Biochemist: The target is an Actinobacillus toxin of the TenpIN family, from a type III toxin-antitoxin system, and the binder is a nanobody.

Target sequence: MLVKILGCDFAIPLHSNIKKGFILGINQETGIKHGLDYLKAICITDKTKYIGDRYYLKERQEFNKINNAQKHIIQEFEKFVKKYIKAVQEQNENILRTNYRNTTLVYYHHLLGITTK

Starting nanobody: QVQLQESGGGLVQAGGSLRLSCAASGGTVSKLSVGWFRQAPGKEREFVAASYSYNGDTYYADSVRGRFTISRDNAKNTVYLEMNSLKPEDTAVYYCAATDEDYGDFDEGHEYDFWGQGTQVTVSS

Predicted starting complex, target first:
Amino acid sequence: MLVKILGCDFAIPLHSNIKKGFILGINQETGIKHGLDYLKAICITDKTKYIGDRYYLKERQEFNKINNAQKHIIQEFEKFVKKYIKAVQEQNENILRTNYRNTTLVYYHHLLGITTK
Amino acid sequence: QVQLQESGGGLVQAGGSLRLSCAASGGTVSKLSVGWFRQAPGKEREFVAASYSYNGDTYYADSVRGRFTISRDNAKNTVYLEMNSLKPEDTAVYYCAATDEDYGDFDEGHEYDFWGQGTQVTVSS
């Protein structure tokens, strides 16, 4: 899913076993969640490089869920990124190690306006 | 600012039913993701059930699936945990927790910003 927030274009990947994101389904036997993975979002500075790849939904009901929830996903993803920026600026290592573990957002500090100190 | 108050705990016989309430103030329950947790004496706090704010999707710990139901009453600004077919191993202090996020792993306690004080549920054999 392509989302523009904070002046940046993001591609939010569809993954299984997600920890932060928009949930499309939960396997009730295992508790494993799949959906749009906010932790693994990629900022696209060169849209031609990323737009050509296969990012599509397997099933029509998942497409309809995402399509119907676009405004909600944009608002929640922006909140997610803003909380990340705040945690970095405040050097809140507890939040960074738990809520943002292994996030790709670490690569985009310069695009998010974060001054590393 | 969001405050949560649990009620409805008590003593119940095995096989019985009980409904816990979590009344919210300082926030709107329809905009909150809500979870229930429990802690028995000498044990770690464990996940029970969660409800996402956007679409109300729910999921449950394996130990309670099919017996417990999480629900909301937006008019009363309250979340419920309906517990059926209760077992002695369900004995614990039950906690309501909430956050204004809709993107977290809500079986994890650190995802929640607001916590109630807890209510005791005791299931006798």

Where is the site?

Structural biologist: It spans the target's strand from G21 to I26, neighbouring loops, and helical residues including H72, E76, F80 and K83. The nanobody approaches mainly with CDR2 and CDR3, and numbering is sequential along each chain. All structures and binding outcomes here are computed, not measured.

Biochemist: Which way does affinity move with the nanobody swap E111D?

Structural biologist: Nowhere much, as predicted, so the starting design remains the running best. The shorter CDR3 acid still forms a salt bridge with the target's K20, suggesting that either length serves.

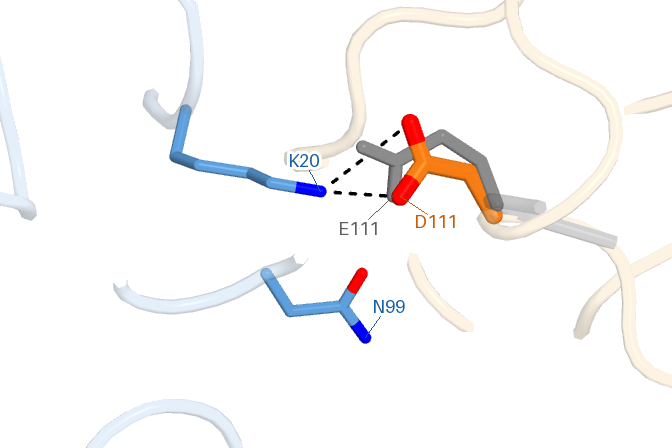
E111D near target K20 and N99, with the old side chain gray, the new one orange and target residues blue. Each close-up shows one of several predicted models, with close polar atoms joined by dashes; some don't hold up in repeat predictions, and the text doesn't count them.

Biochemist: Is Y103I affinity-enhancing, reducing or neutral?

Structural biologist: Sharply reducing, by prediction. In CDR3, Y103 lies against the target's G21, Y38, E76, K79 and F80, and shares a backbone hydrogen bond with G21. With isoleucine, no reliable complex emerges. A short, branched side chain probably cannot replace the broad ring.

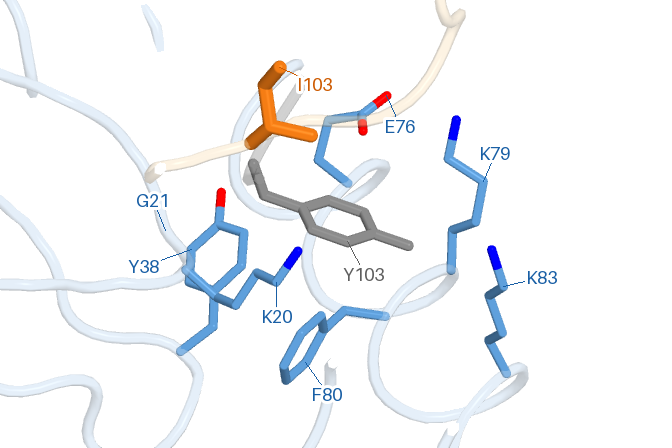
Y103I amid target residues including G21, Y38 and F80.

Biochemist: Does E101R with Y103L sacrifice binding strength?

Structural biologist: Yes, heavily in the model, which finds no dependable binding position. Arginine puts a positive charge where E101 pairs with the target's K83, and leucine removes the ring at 103. Either could be responsible.

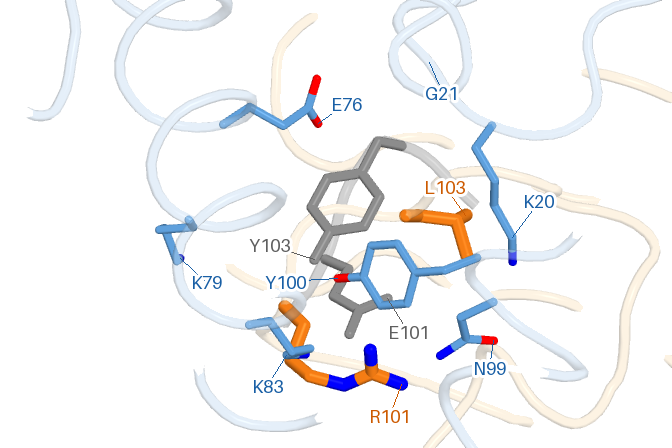
Y103L and E101R near target G21, E76, K79 and K83.

Biochemist: Would you estimate that D57Y improves, impairs or maintains binding?

Structural biologist: It improves predicted binding and becomes the running best. In CDR2, D57 has no consistent partner. Tyrosine covers the target's I23, L24, G25 and I26, and hydrogen-bonds to the L24 backbone and K65. That largely nonpolar strand presumably suits a ring better than a charge, even though the nanobody's D105 loses its salt bridge to target K19.

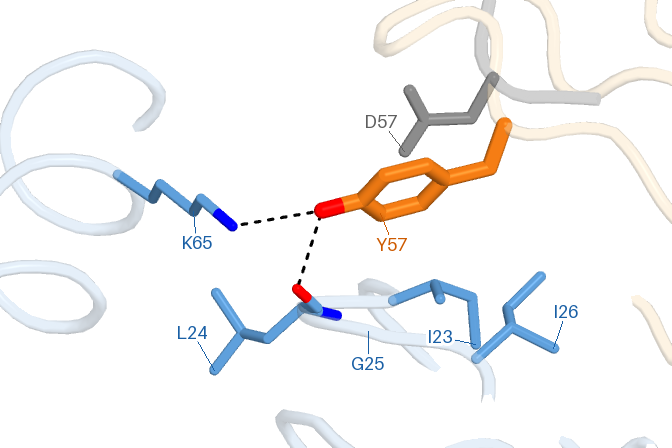
D57Y beside target I23 to I26 and K65.

Biochemist: What follows from Y54R with H110L?

Structural biologist: Decline, a steep predicted one. In the running best, Y54 rests on the target's F22, A69 and H72, while H110 leans on its T98. This design has no trustworthy placement. Arginine may fit the aromatic patch poorly, but its effect cannot be separated from leucine's.

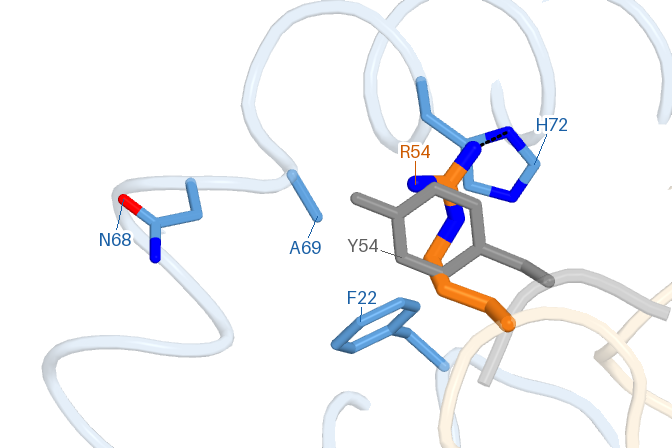
Y54R near target F22, N68, A69 and H72.

Biochemist: How would Y57L with T58S change the interaction?

Structural biologist: It is expected to strengthen it, and both swaps carry forward. Leucine keeps contact with the target's I23 but gives up tyrosine's wider coverage and hydrogen bonds. Where T58 only grazes target I26 and Q28, S58 hydrogen-bonds to Q28 through its backbone, and the nanobody's Y54 gains a bond to the target's N68 backbone. Perhaps smaller side chains let CDR2 settle differently, though neither swap can be credited alone.

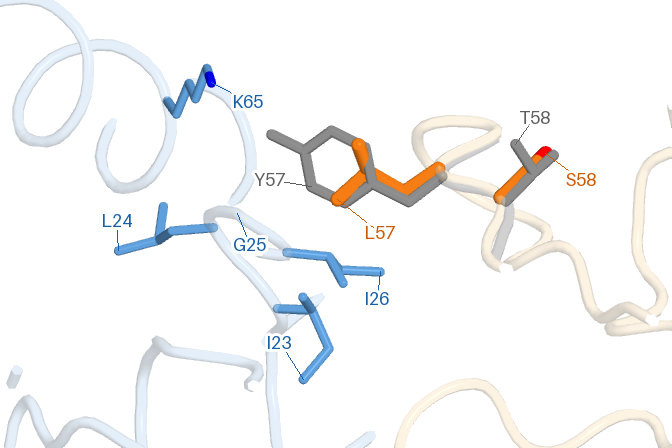
Y57L and T58S near target I23 to I26 and K65.

Biochemist: Where does affinity go with G104D and H110R?

Structural biologist: Far downward, in the prediction. G104 only skims the target's K19 and K20, whereas aspartate forms a salt bridge with K20. Arginine trades histidine's contact with target T98 for a faint brush with T98 and N99. That loss, or the loss of glycine's flexibility, may outweigh the new bridge.

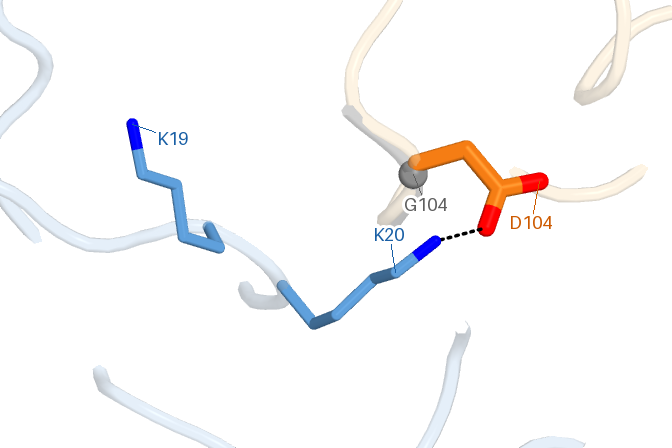
G104D beside target K19 and K20.

Biochemist: How would you categorise Y103K?

Structural biologist: As strongly affinity-reducing in the model. Tyrosine's contacts around the target's Y38 and F80 give way to an unresolved binding arrangement. Lysine is long but narrow, and its charge is probably unwelcome near target K20 and K83.

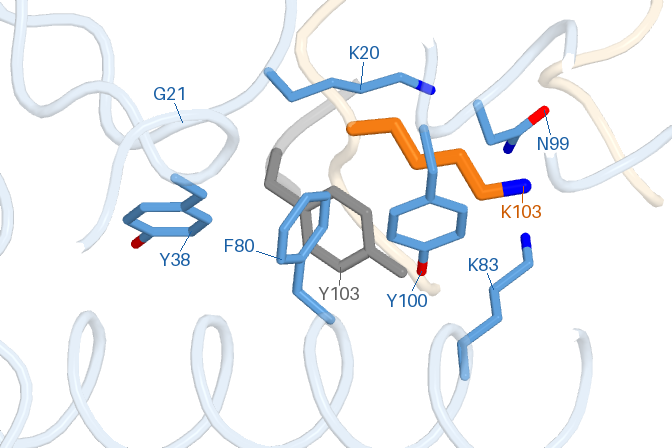
Y103K laid onto the earlier design's pose, near target K20, Y38, F80 and K83.

Biochemist: Is strength sacrificed with Y103Q?

Structural biologist: Yes, a great deal of predicted strength. Glutamine preserves the backbone bond to the target's G21 and still meets Y38, but loses E76, K79 and F80. The nanobody's Y54 also loses its bond to target N68. Holding the backbone in place appears insufficient without the ring's reach to the helix.

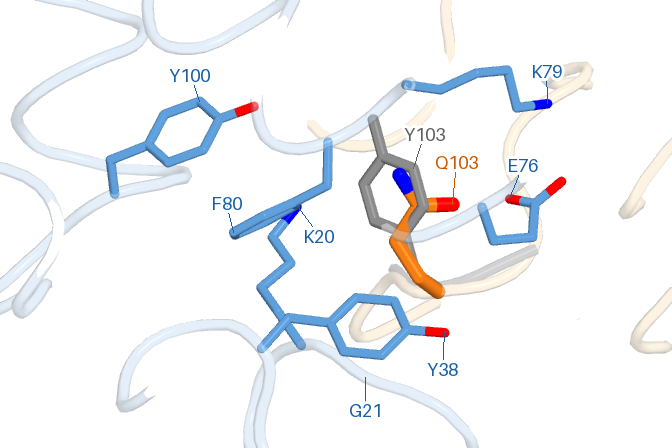
Y103Q among target G21, Y38, E76, K79 and F80.

Biochemist: What is your estimate for L57Y with Y103S?

Structural biologist: It likely impairs binding severely. Y57 recovers its hydrogen bonds to the target's L24 and K65, and the nanobody's D100 and D105 gain salt bridges. But serine, like glutamine, keeps only target G21 and Y38. Given the single swaps at 103, the missing ring is the likelier cause.

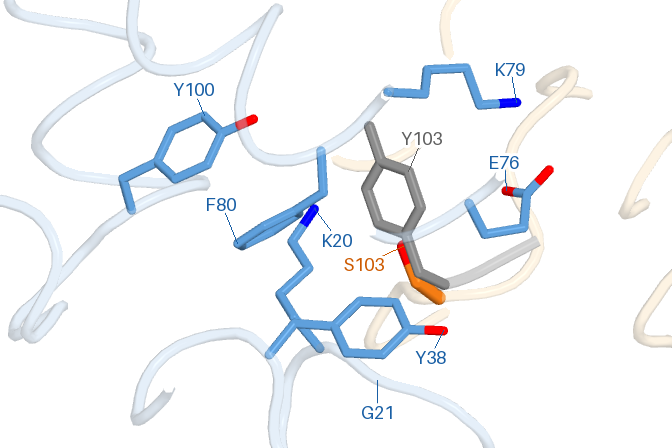
Y103S near target G21, Y38, E76, K79 and F80.

Biochemist: A verdict on S58E with H110K?

Structural biologist: Decline, as computed. Glutamate retains serine's backbone bond to the target's Q28, while lysine makes only glancing contact with T98 and N99 instead of resting on T98 as histidine does. That resembles arginine at 110, although the new charge at 58 could also matter.

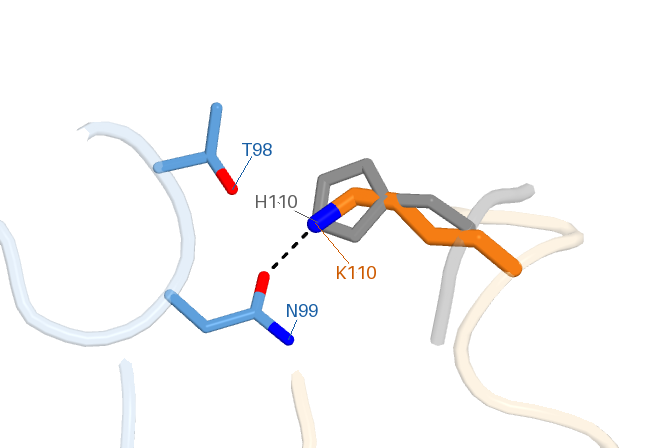
H110K beside target T98 and N99.

Biochemist: What would Y59H with Y103V do to the interaction?

Structural biologist: It would weaken it greatly, by prediction, leaving no credible docked structure. Y59 lies against the target's I26, and histidine is smaller and more polar. Valine removes the ring at 103, which could suffice, so this says little about position 59.

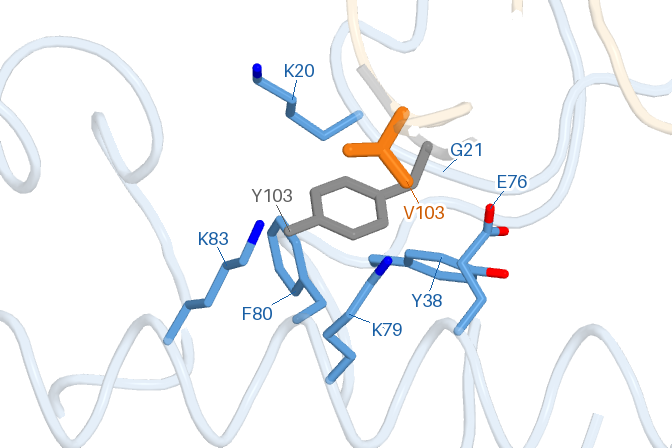
Y103V amid target residues including G21, Y38 and F80.

Biochemist: In which direction does Y52W move affinity?

Structural biologist: Downward, in the model. Y52 in CDR2 contacts the target's I23, and tryptophan extends to I26 and K33 too. However, the nanobody's Y54 loses its bond to the target's N68 backbone. The bulkier ring may nudge the loop aside, so wider contact need not mean a better fit.

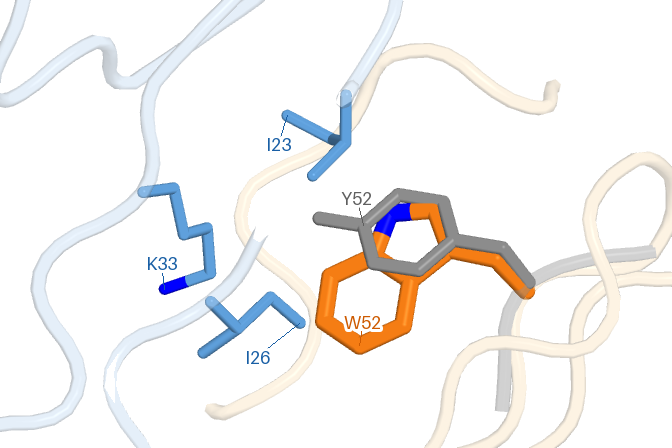
Y52W beside target I23, I26 and K33.

Biochemist: Which category fits N55K with D102E?

Structural biologist: Affinity-reducing, with a large predicted loss. N55 hydrogen-bonds to the target's I23 backbone, while D102 bonds to its H72 and, through the backbone, E76. With both lengthened, the model cannot place the nanobody reliably. These polar contacts may need short side chains, but either swap could dominate.

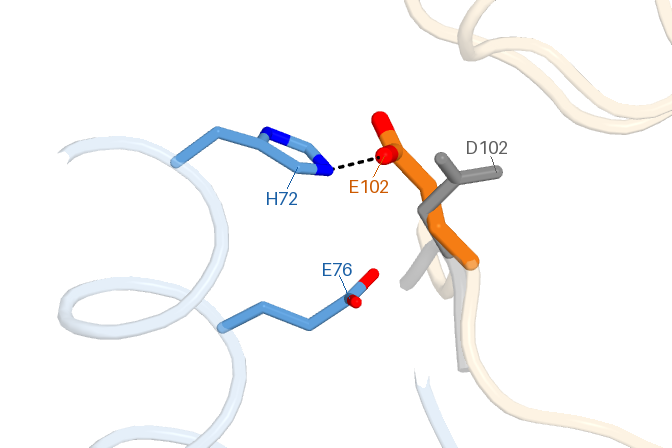
D102E near target H72 and E76.

Biochemist: Does E101Q cost any strength?

Structural biologist: Yes, predicted strength falls. Glutamate forms a salt bridge with the target's K83, whereas glutamine merely skirts E76, K79 and K83. Their shapes are nearly identical, which points to the negative charge as the useful feature.

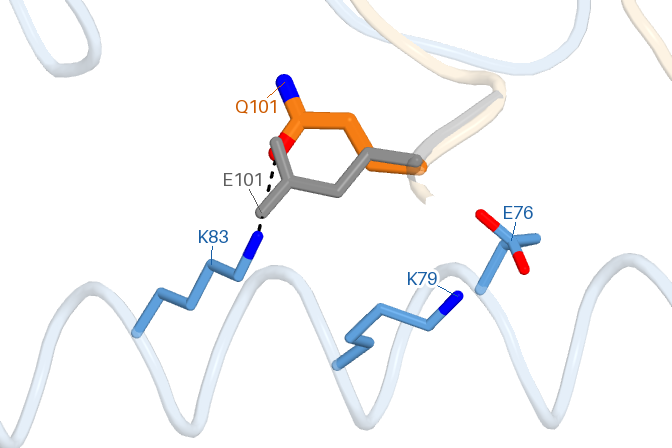
E101Q near target E76, K79 and K83.

Biochemist: Does S58Y with D105F improve, impair or maintain binding?

Structural biologist: It likely impairs it substantially. Y58 keeps the backbone bond to the target's Q28. D105 has a backbone bond with target K19 and a salt bridge with K33, but phenylalanine finds no lasting partner. Removing an acid from between lysines is a plausible cause, though bulk at 58 may contribute.

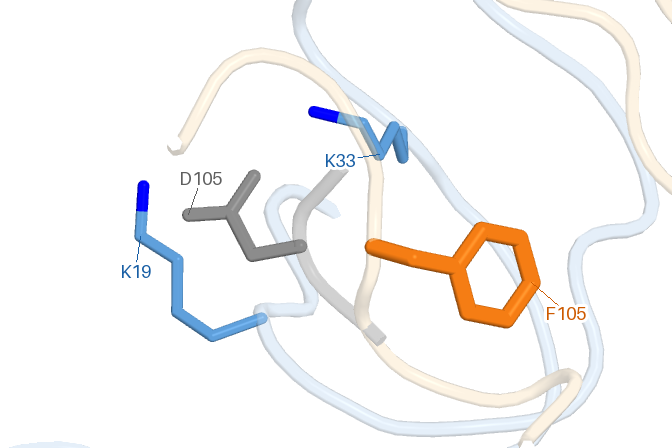
D105F near target K19 and K33.

Biochemist: And F106L with H110Y?

Structural biologist: Improvement, as predicted, making this the running best. Leucine, like phenylalanine, hardly meets the target's K33. Tyrosine extends histidine's contact with target T98 to N99, perhaps because a larger ring covers that surface better. The visible gain is at 110, but the swaps are not separated.

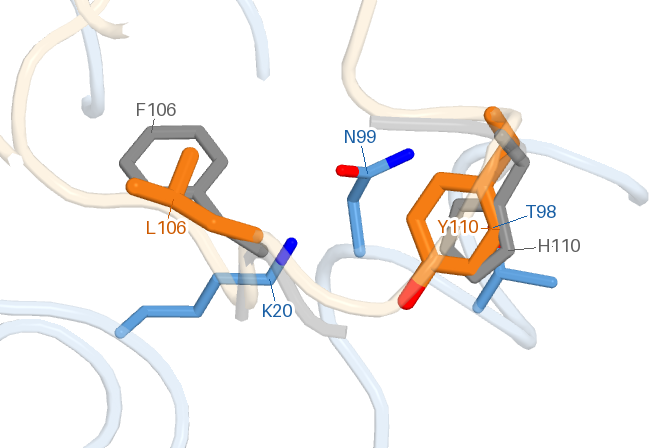
H110Y and F106L with target K20, T98 and N99.

Biochemist: How would D100E with D107E affect the interaction?

Structural biologist: It likely wouldn't change it, and the running best stands. The nanobody's residue 100 still bonds to target K79 through its backbone, which either acid can do. Residue 107 goes from marginal contact with target K33 to nothing persistent, apparently at little cost.

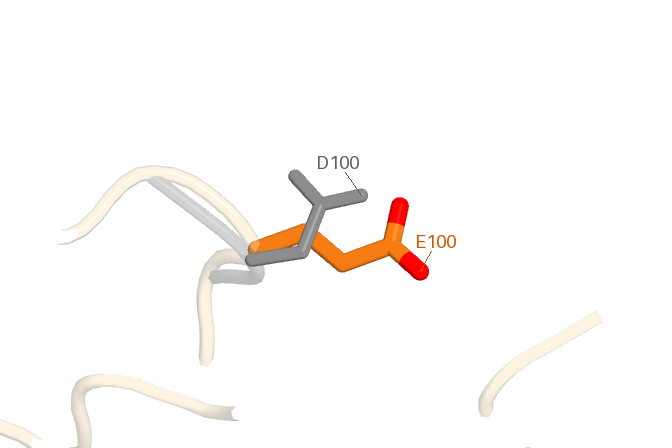
D100E, with no target residue close enough to be drawn.

Biochemist: Which design comes out best overall?

Structural biologist: The one carrying D57L, T58S, F106L and H110Y. Its predicted binding is far better than the starting design's, though the modelled interface is only moderately confident.

Final nanobody: QVQLQESGGGLVQAGGSLRLSCAASGGTVSKLSVGWFRQAPGKEREFVAASYSYNGLSYYADSVRGRFTISRDNAKNTVYLEMNSLKPEDTAVYYCAATDEDYGDLDEGYEYDFWGQGTQVTVSS

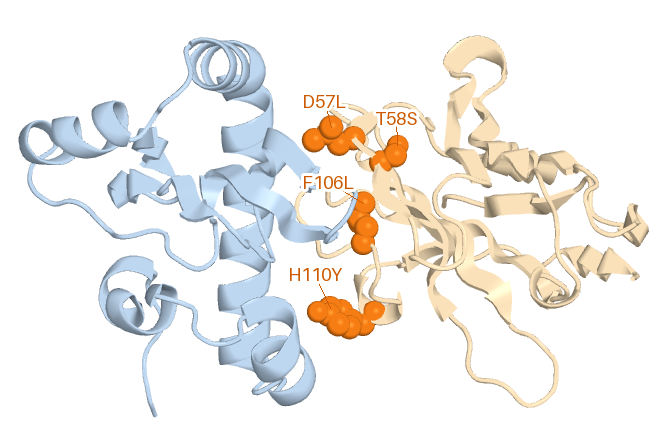
The whole final complex, with the target pale blue, the nanobody pale orange and side chains differing from the start as orange spheres.

Biochemist: So what does this target want from a binder?

Structural biologist: The predictions most clearly favor tyrosine at nanobody position 103, spanning the target's G21, Y38, E76 and F80. Every replacement design fares far worse, though none tries another aromatic. Around it they favor acids facing lysines: E101 against target K83, glutamate or aspartate at 111 against K20 and, less certainly, D105 against K33. Paired swaps also suggest keeping D102 beside target H72 and a ring such as tyrosine at 110 over T98 and N99.

In CDR2, they favor leucine or tyrosine over aspartate at 57, along the target's I23 to I26, with leucine plus S58 doing best. Y52 suits target I23. Y54, N55 and Y59 complete that face, beside framework R65 on target Q28, though their individual importance is unsettled.

The predictions argue against losing the ring at 103, neutralising 101 or enlarging 52 to tryptophan. More tentatively, they discourage long basic side chains at 110 and replacing G104 with aspartate to gain a salt bridge.